# Side-chain changes in a nanobody directed at a Fulvivirga thioredoxin family protein

A lone tryptophan marked the site examined here, on a strand near the C-terminus of a thioredoxin family protein from Fulvivirga. The binder was a nanobody (VHH). All structures and binding outcomes were computed by a predictive model, and none was measured.

Target sequence: MSKFQELINGNKPVLVDFFSSIAGSGRSRDPLLNELKTEMGEKARIVRVNVDNNKHAAFTYGVNGVPTFILFKSGQVQWKHFGKTAKDEVSAILNQFV

Starting nanobody: QVQLVESGGGSVQAGGSLRLSCAASGVTGKIYKMGWFRQAPGKQREFVAAIRVSGGGTYYADSVKGRFTITRDNAKNTMYLQMDSLKPEDTAVYYCNADVYVRPGYIRVYWGQGTQVTVSS

The two are predicted to dock like this:
Amino acid sequence: MSKFQELINGNKPVLVDFFSSIAGSGRSRDPLLNELKTEMGEKARIVRVNVDNNKHAAFTYGVNGVPTFILFKSGQVQWKHFGKTAKDEVSAILNQFV
Amino acid sequence: QVQLVESGGGSVQAGGSLRLSCAASGVTGKIYKMGWFRQAPGKQREFVAAIRVSGGGTYYADSVKGRFTITRDNAKNTMYLQMDSLKPEDTAVYYCNADVYVRPGYIRVYWGQGTQVTVSS
């Protein structure tokens, strides 16, 4: 089982921020993710995935552009969002799966 | 509240056929893709088949190509999986899902509770 599969198959919701160092805004979401990590604590996992180095995962989950959030619960996609979003919107969807 | 309900599972002998149904209710957005996944004991859930609602076609895992056929009845918001030439390796819980377009860039994915398919030698 890959490290990505181990990550998303846990008992917590996992928010994945798909980003690119080559295309798009790179680290512009770091402040938002840090706020989410603080707010959620141990209730959720929040990670970033560079699509430039993870093309199989990006293809598998239909990541057609960056930035893209994908929310997983028990290994299954529950929500996808391409483009800018507010922290409160992400927090609201995460809390549906804690 | 969107709900997906699978039906049509059961037990058959190898070489037999089953037809699964997945009915969607409570949909307030637009379904643009529906699909079937399966999970055998001790394995990860794996892709089986998908259908795009508006002209995008059908897609199958290599292990089921030529044996399974996915179709959709738009009027009833119901998707079907015809499973022919079943093998013991097809034994699993089968789940349907739906990708619901809520607004630009925003997709919710809903899952059914699953239906058991058992194929005996």

Residues were numbered sequentially along each chain, without an antibody numbering scheme. Each design was made from, and compared with, the best one so far, termed the baseline.

## Y106E

By the model's reckoning, Y106E gave a weaker binder than the starting nanobody, which remained the baseline. The change replaced an aromatic ring in CDR3 with a carboxylate. Neither molecule could be placed reliably on the target, so contacts offered no explanation.

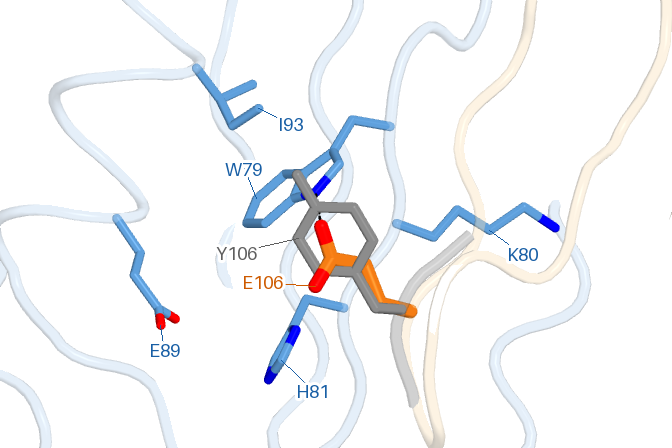
Y106E near target W79, K80, H81, E89 and I93, with the old side chain gray, the new one orange and target residues blue. Each close-up shows one of several predicted models, with close polar atoms joined by dashes; the description keeps to bonds found in a majority of the models.

## V109T

The predicted effect of V109T was to weaken binding, and it was discarded. Threonine kept the branched shape of this CDR3 residue while swapping a methyl for a hydroxyl. The binding geometry stayed uncertain, leaving the loss unexplained.

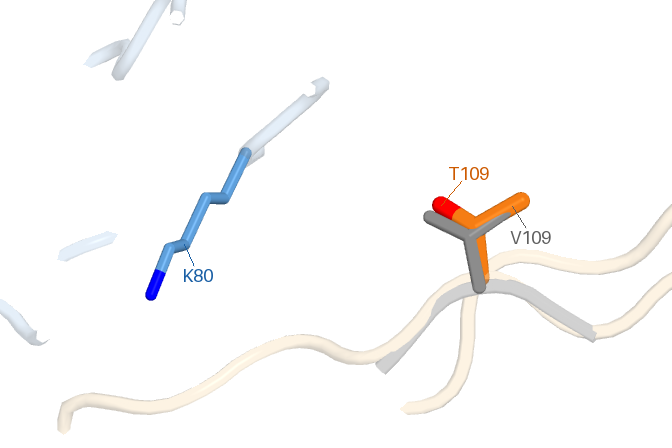
V109T near target K80, with the old binder superposed on the new pose.

## G105N/Y106A

When the binder took on G105N/Y106A, the computed result was a large improvement in binding. A defined complex emerged, in which CDR3 residue N105 rested against target F82, paired with it backbone to backbone and made another hydrogen bond to its main chain. A106 only grazed target W79, K80, H81 and E89.

Removing the bulky tyrosine may have let the loop approach the target strand, and replacing glycine may have steadied it, but the effects were not separated. The pair became the baseline.

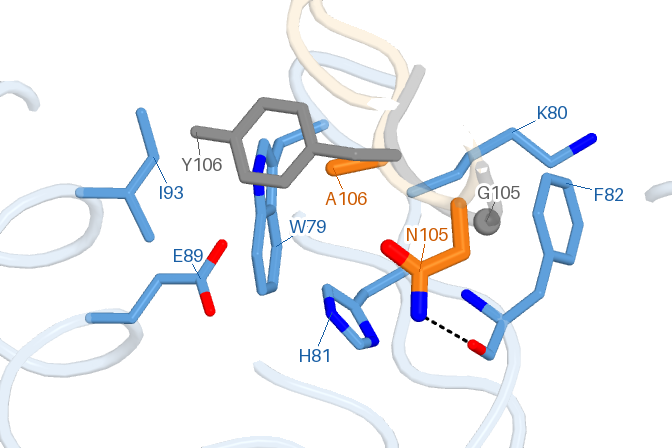
G105N/Y106A with target W79, K80, H81, F82, E89 and I93.

## I107V/V109A

For I107V/V109A, modelled binding showed a loss relative to the baseline. Both CDR3 positions kept their backbone hydrogen bonds, 107 with target K80 and 109 with Q78. V107 touched K80 as well as F82, and A109 still met V77 and Q78. Among other shifts, binder Y32 reached F82, while N105 lost its extra hydrogen bond. Two shortened side chains may have buried less surface, although neither could be singled out from this design. The pair was dropped.

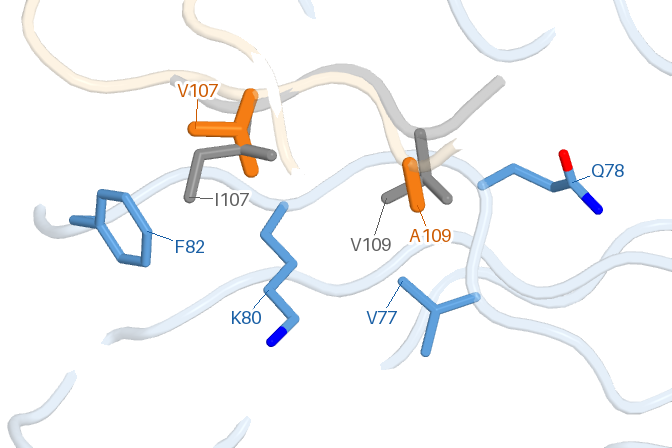
I107V/V109A with target V77, Q78, K80 and F82.

## I107G

Against the target, I107G was predicted to perform far worse than the baseline. Isoleucine had covered target F82 and paired with the K80 backbone, whereas glycine left no dependable complex. Losing a β-branched side chain probably cost both nonpolar contact and the loop's preference for an extended shape. The change was rejected.

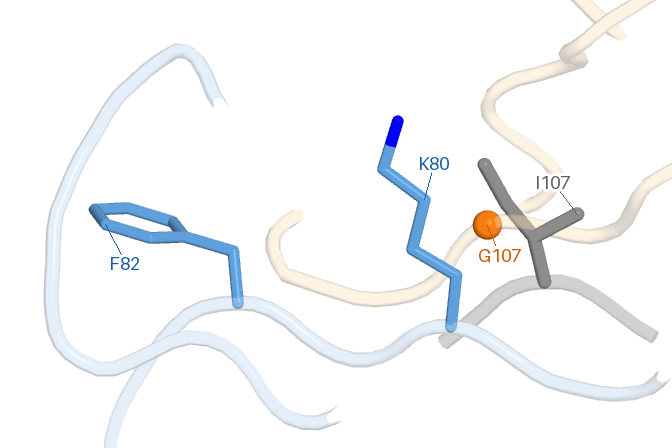
I107G with target K80 and F82.

## R108M

The model suggested that R108M hindered recognition of the target. From CDR3, arginine had reached the target's last helix, lying against I93 and F97 and hydrogen-bonding to Q96. Methionine settled on W79 instead, and framework Q44 gained a contact with target M1. A long side chain with a polar tip appeared to suit the helix better, and R108 was retained.

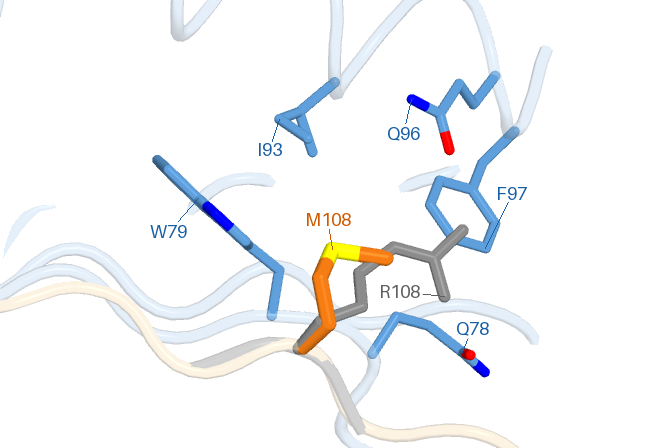
R108M with target Q78, W79, I93, Q96 and F97.

## I107V

In the model's estimate, I107V alone made a stronger binder than the baseline. Valine preserved the backbone bond to target K80 and the F82 contact, and added packing against K80. Binder Y32 met F82, framework F47 met target F59, and binder K33 drew near the like-charged K80. N105 gave up its F82 packing and extra hydrogen bond.

The slightly smaller branched residue may have let the nanobody seat differently. I107V was carried forward, and its gain implicated V109A in the earlier paired loss.

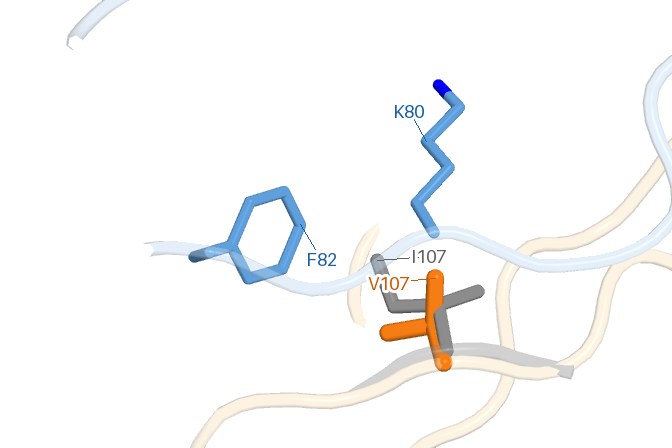
I107V with target K80 and F82.

## Y32H

Y32H strengthened predicted binding and joined the baseline. Both tyrosine and histidine at this CDR1 position lay against target F82. The smaller ring may have fitted more comfortably, but the contacts did not distinguish them.

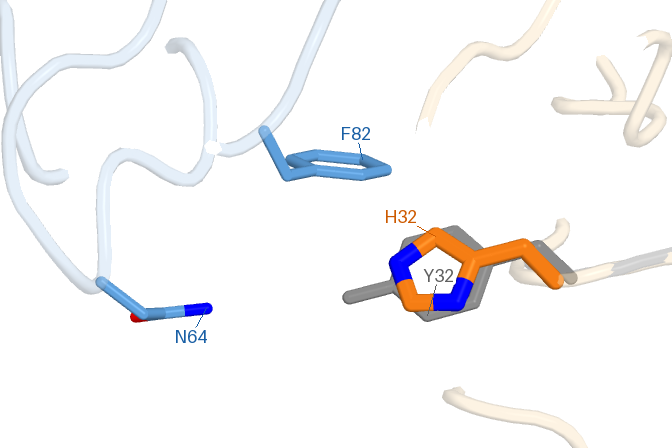
Y32H with target N64 and F82.

## V100I/V102L

Introducing V100I/V102L resulted in a large loss of computed binding. Neither CDR3 valine had contacted the target consistently; afterwards I100 still did not, and L102 merely brushed target W79. These contacts explained little, though added bulk at either position might have distorted the loop. Both valines were kept.

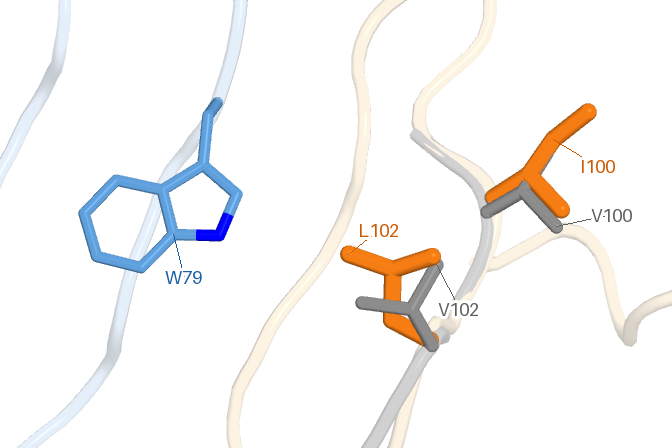
V100I/V102L with target W79.

## K33G

Modelled binding of the K33G variant showed parity with the baseline. The CDR1 lysine had sat near target K80, another positive charge, while glycine made no lasting contact. Any repulsion was apparently minor, or its relief was offset by added flexibility. The change was not adopted.

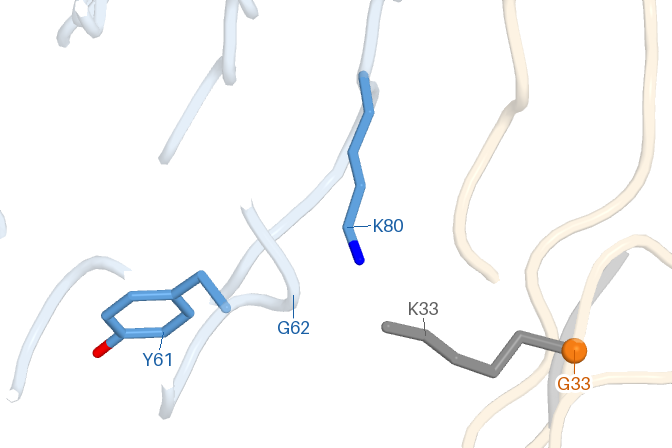
K33G with target Y61, G62 and K80.

## K33R

The K33R variant performed on par with the baseline in the prediction. Arginine added a hydrogen bond to the backbone of target T60 but kept a positive charge near K80. Position 33 thus seemed tolerant, and lysine stayed.

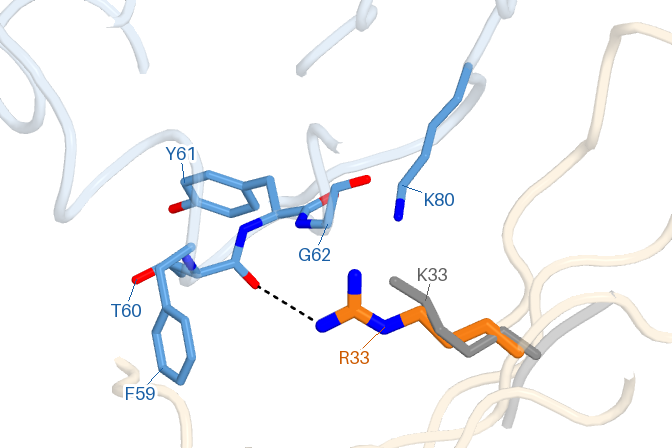
K33R with target F59, T60, Y61, G62 and K80.

## K33R/N105G

The model indicated that K33R/N105G severely hindered recognition. R33 made the same contacts as it had alone, and G105 preserved the backbone pairing with target F82. Because K33R by itself was neutral, N105G was the likely cause. Glycine may have made the loop too flexible, a cost the contacts would not reveal. The baseline was unchanged.

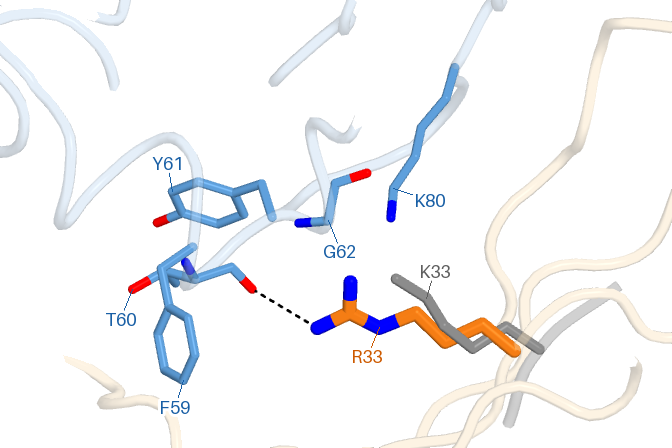
The K33R change of K33R/N105G, with target F59, T60, Y61, G62 and K80.

## A106I

By the model's reckoning, A106I produced a far weaker binder than the baseline. Where alanine had skimmed the surface, isoleucine pressed against target W79, H81 and E89, and binder V102 and N105 gained contacts with W79 and F82, respectively. However, R108 lost its I93 packing and its hydrogen bond to Q96. The larger residue may have wedged CDR3 away from the helix, and alanine was retained.

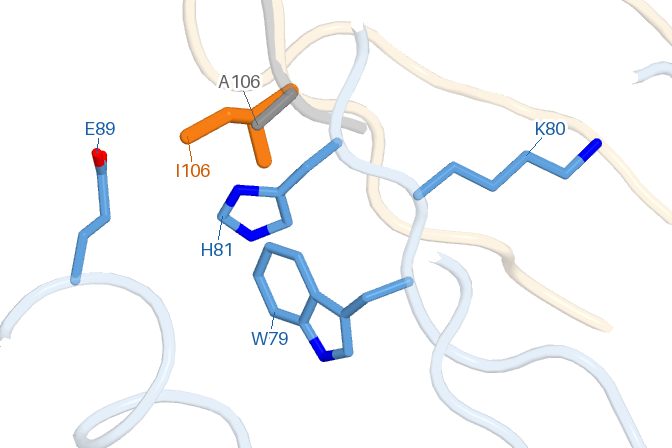
A106I with target W79, K80, H81 and E89.

## R103A/N105R

R103A/N105R left predicted binding about as it was. Alanine removed CDR3's salt bridge and packing with target E89, while R105 kept the F82 backbone bond and lay along H81 and F82. A loss and a gain may have cancelled, or both may have been small. The pair was not carried forward.

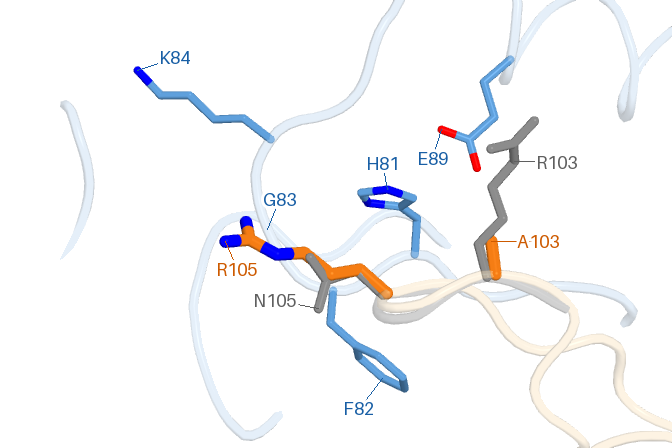
R103A/N105R with target H81, F82, G83, K84 and E89.

## D99E/V107T

With D99E/V107T, the binder suffered a large loss of computed binding. In CDR3, E99 maintained aspartate's salt bridge to target K80 and added packing there. T107 held its backbone bond but lost valine's packing against K80 and F82. A hydroxyl plausibly suited that nonpolar contact poorly, although the longer acid could also have contributed. Both changes were discarded.

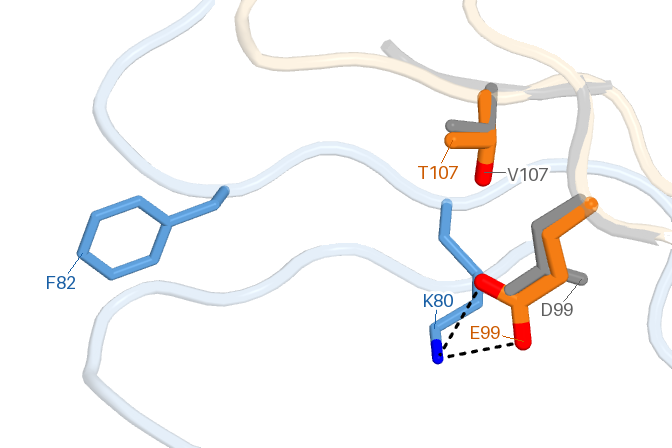
D99E/V107T with target K80 and F82.

## G55D

For G55D, predicted binding was level with the baseline, which was kept. Neither residue at this CDR2 position engaged the target steadily, so the added charge was probably too remote to matter.

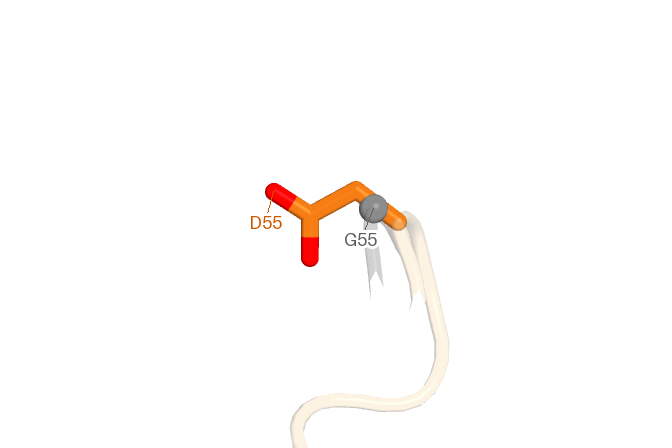
G55D, with no target residue near enough to be drawn.

## Y32H/G105N/Y106A/I107V

The best design overall carried Y32H/G105N/Y106A/I107V. It had a confidently modelled interface and was predicted to bind far better than the starting nanobody.

Final sequence: QVQLVESGGGSVQAGGSLRLSCAASGVTGKIHKMGWFRQAPGKQREFVAAIRVSGGGTYYADSVKGRFTITRDNAKNTMYLQMDSLKPEDTAVYYCNADVYVRPNAVRVYWGQGTQVTVSS

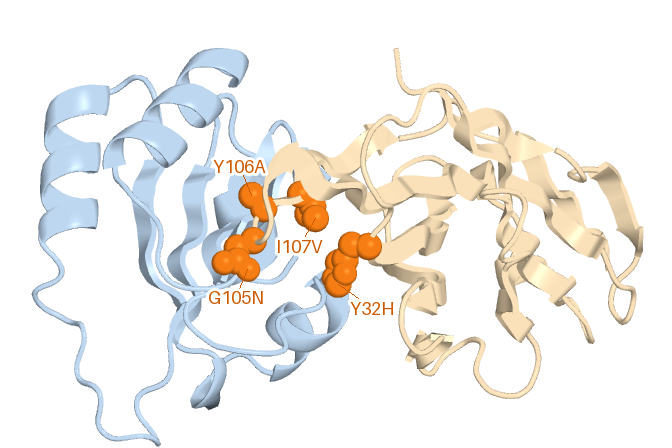
The final complex, with the target pale blue, the binder pale orange and side chains differing from the start as orange spheres.

## What the predictions favored

The predictions favored a CDR3 running along the target strand, with binder residues 105, 107 and 109 paired to the backbones of F82, K80 and Q78. Position 105 did best with a side chain: asparagine, or arginine when accompanied by R103A. Small alanine suited 106, and branched, nonpolar valine suited 107 and 109. Arginine at 108 reached the target helix at I93, Q96 and F97, and histidine at 32 was preferred to tyrosine beside F82.

Around this core, binder D99 and R103 formed salt bridges with target K80 and E89, although neither was varied alone. Binder Q44, R45, F47, Y59 and W111 supplied further, untested contacts, while positions 33 and 55 tolerated the changes tried.

The predictions disfavored glycine at 105 or 107, bulk at 106, methionine at 108, and alanine or threonine at 109, as well as the pairs V100I/V102L and D99E/V107T. Preserving the loop's shape and close fit appeared to matter more than adding contacts.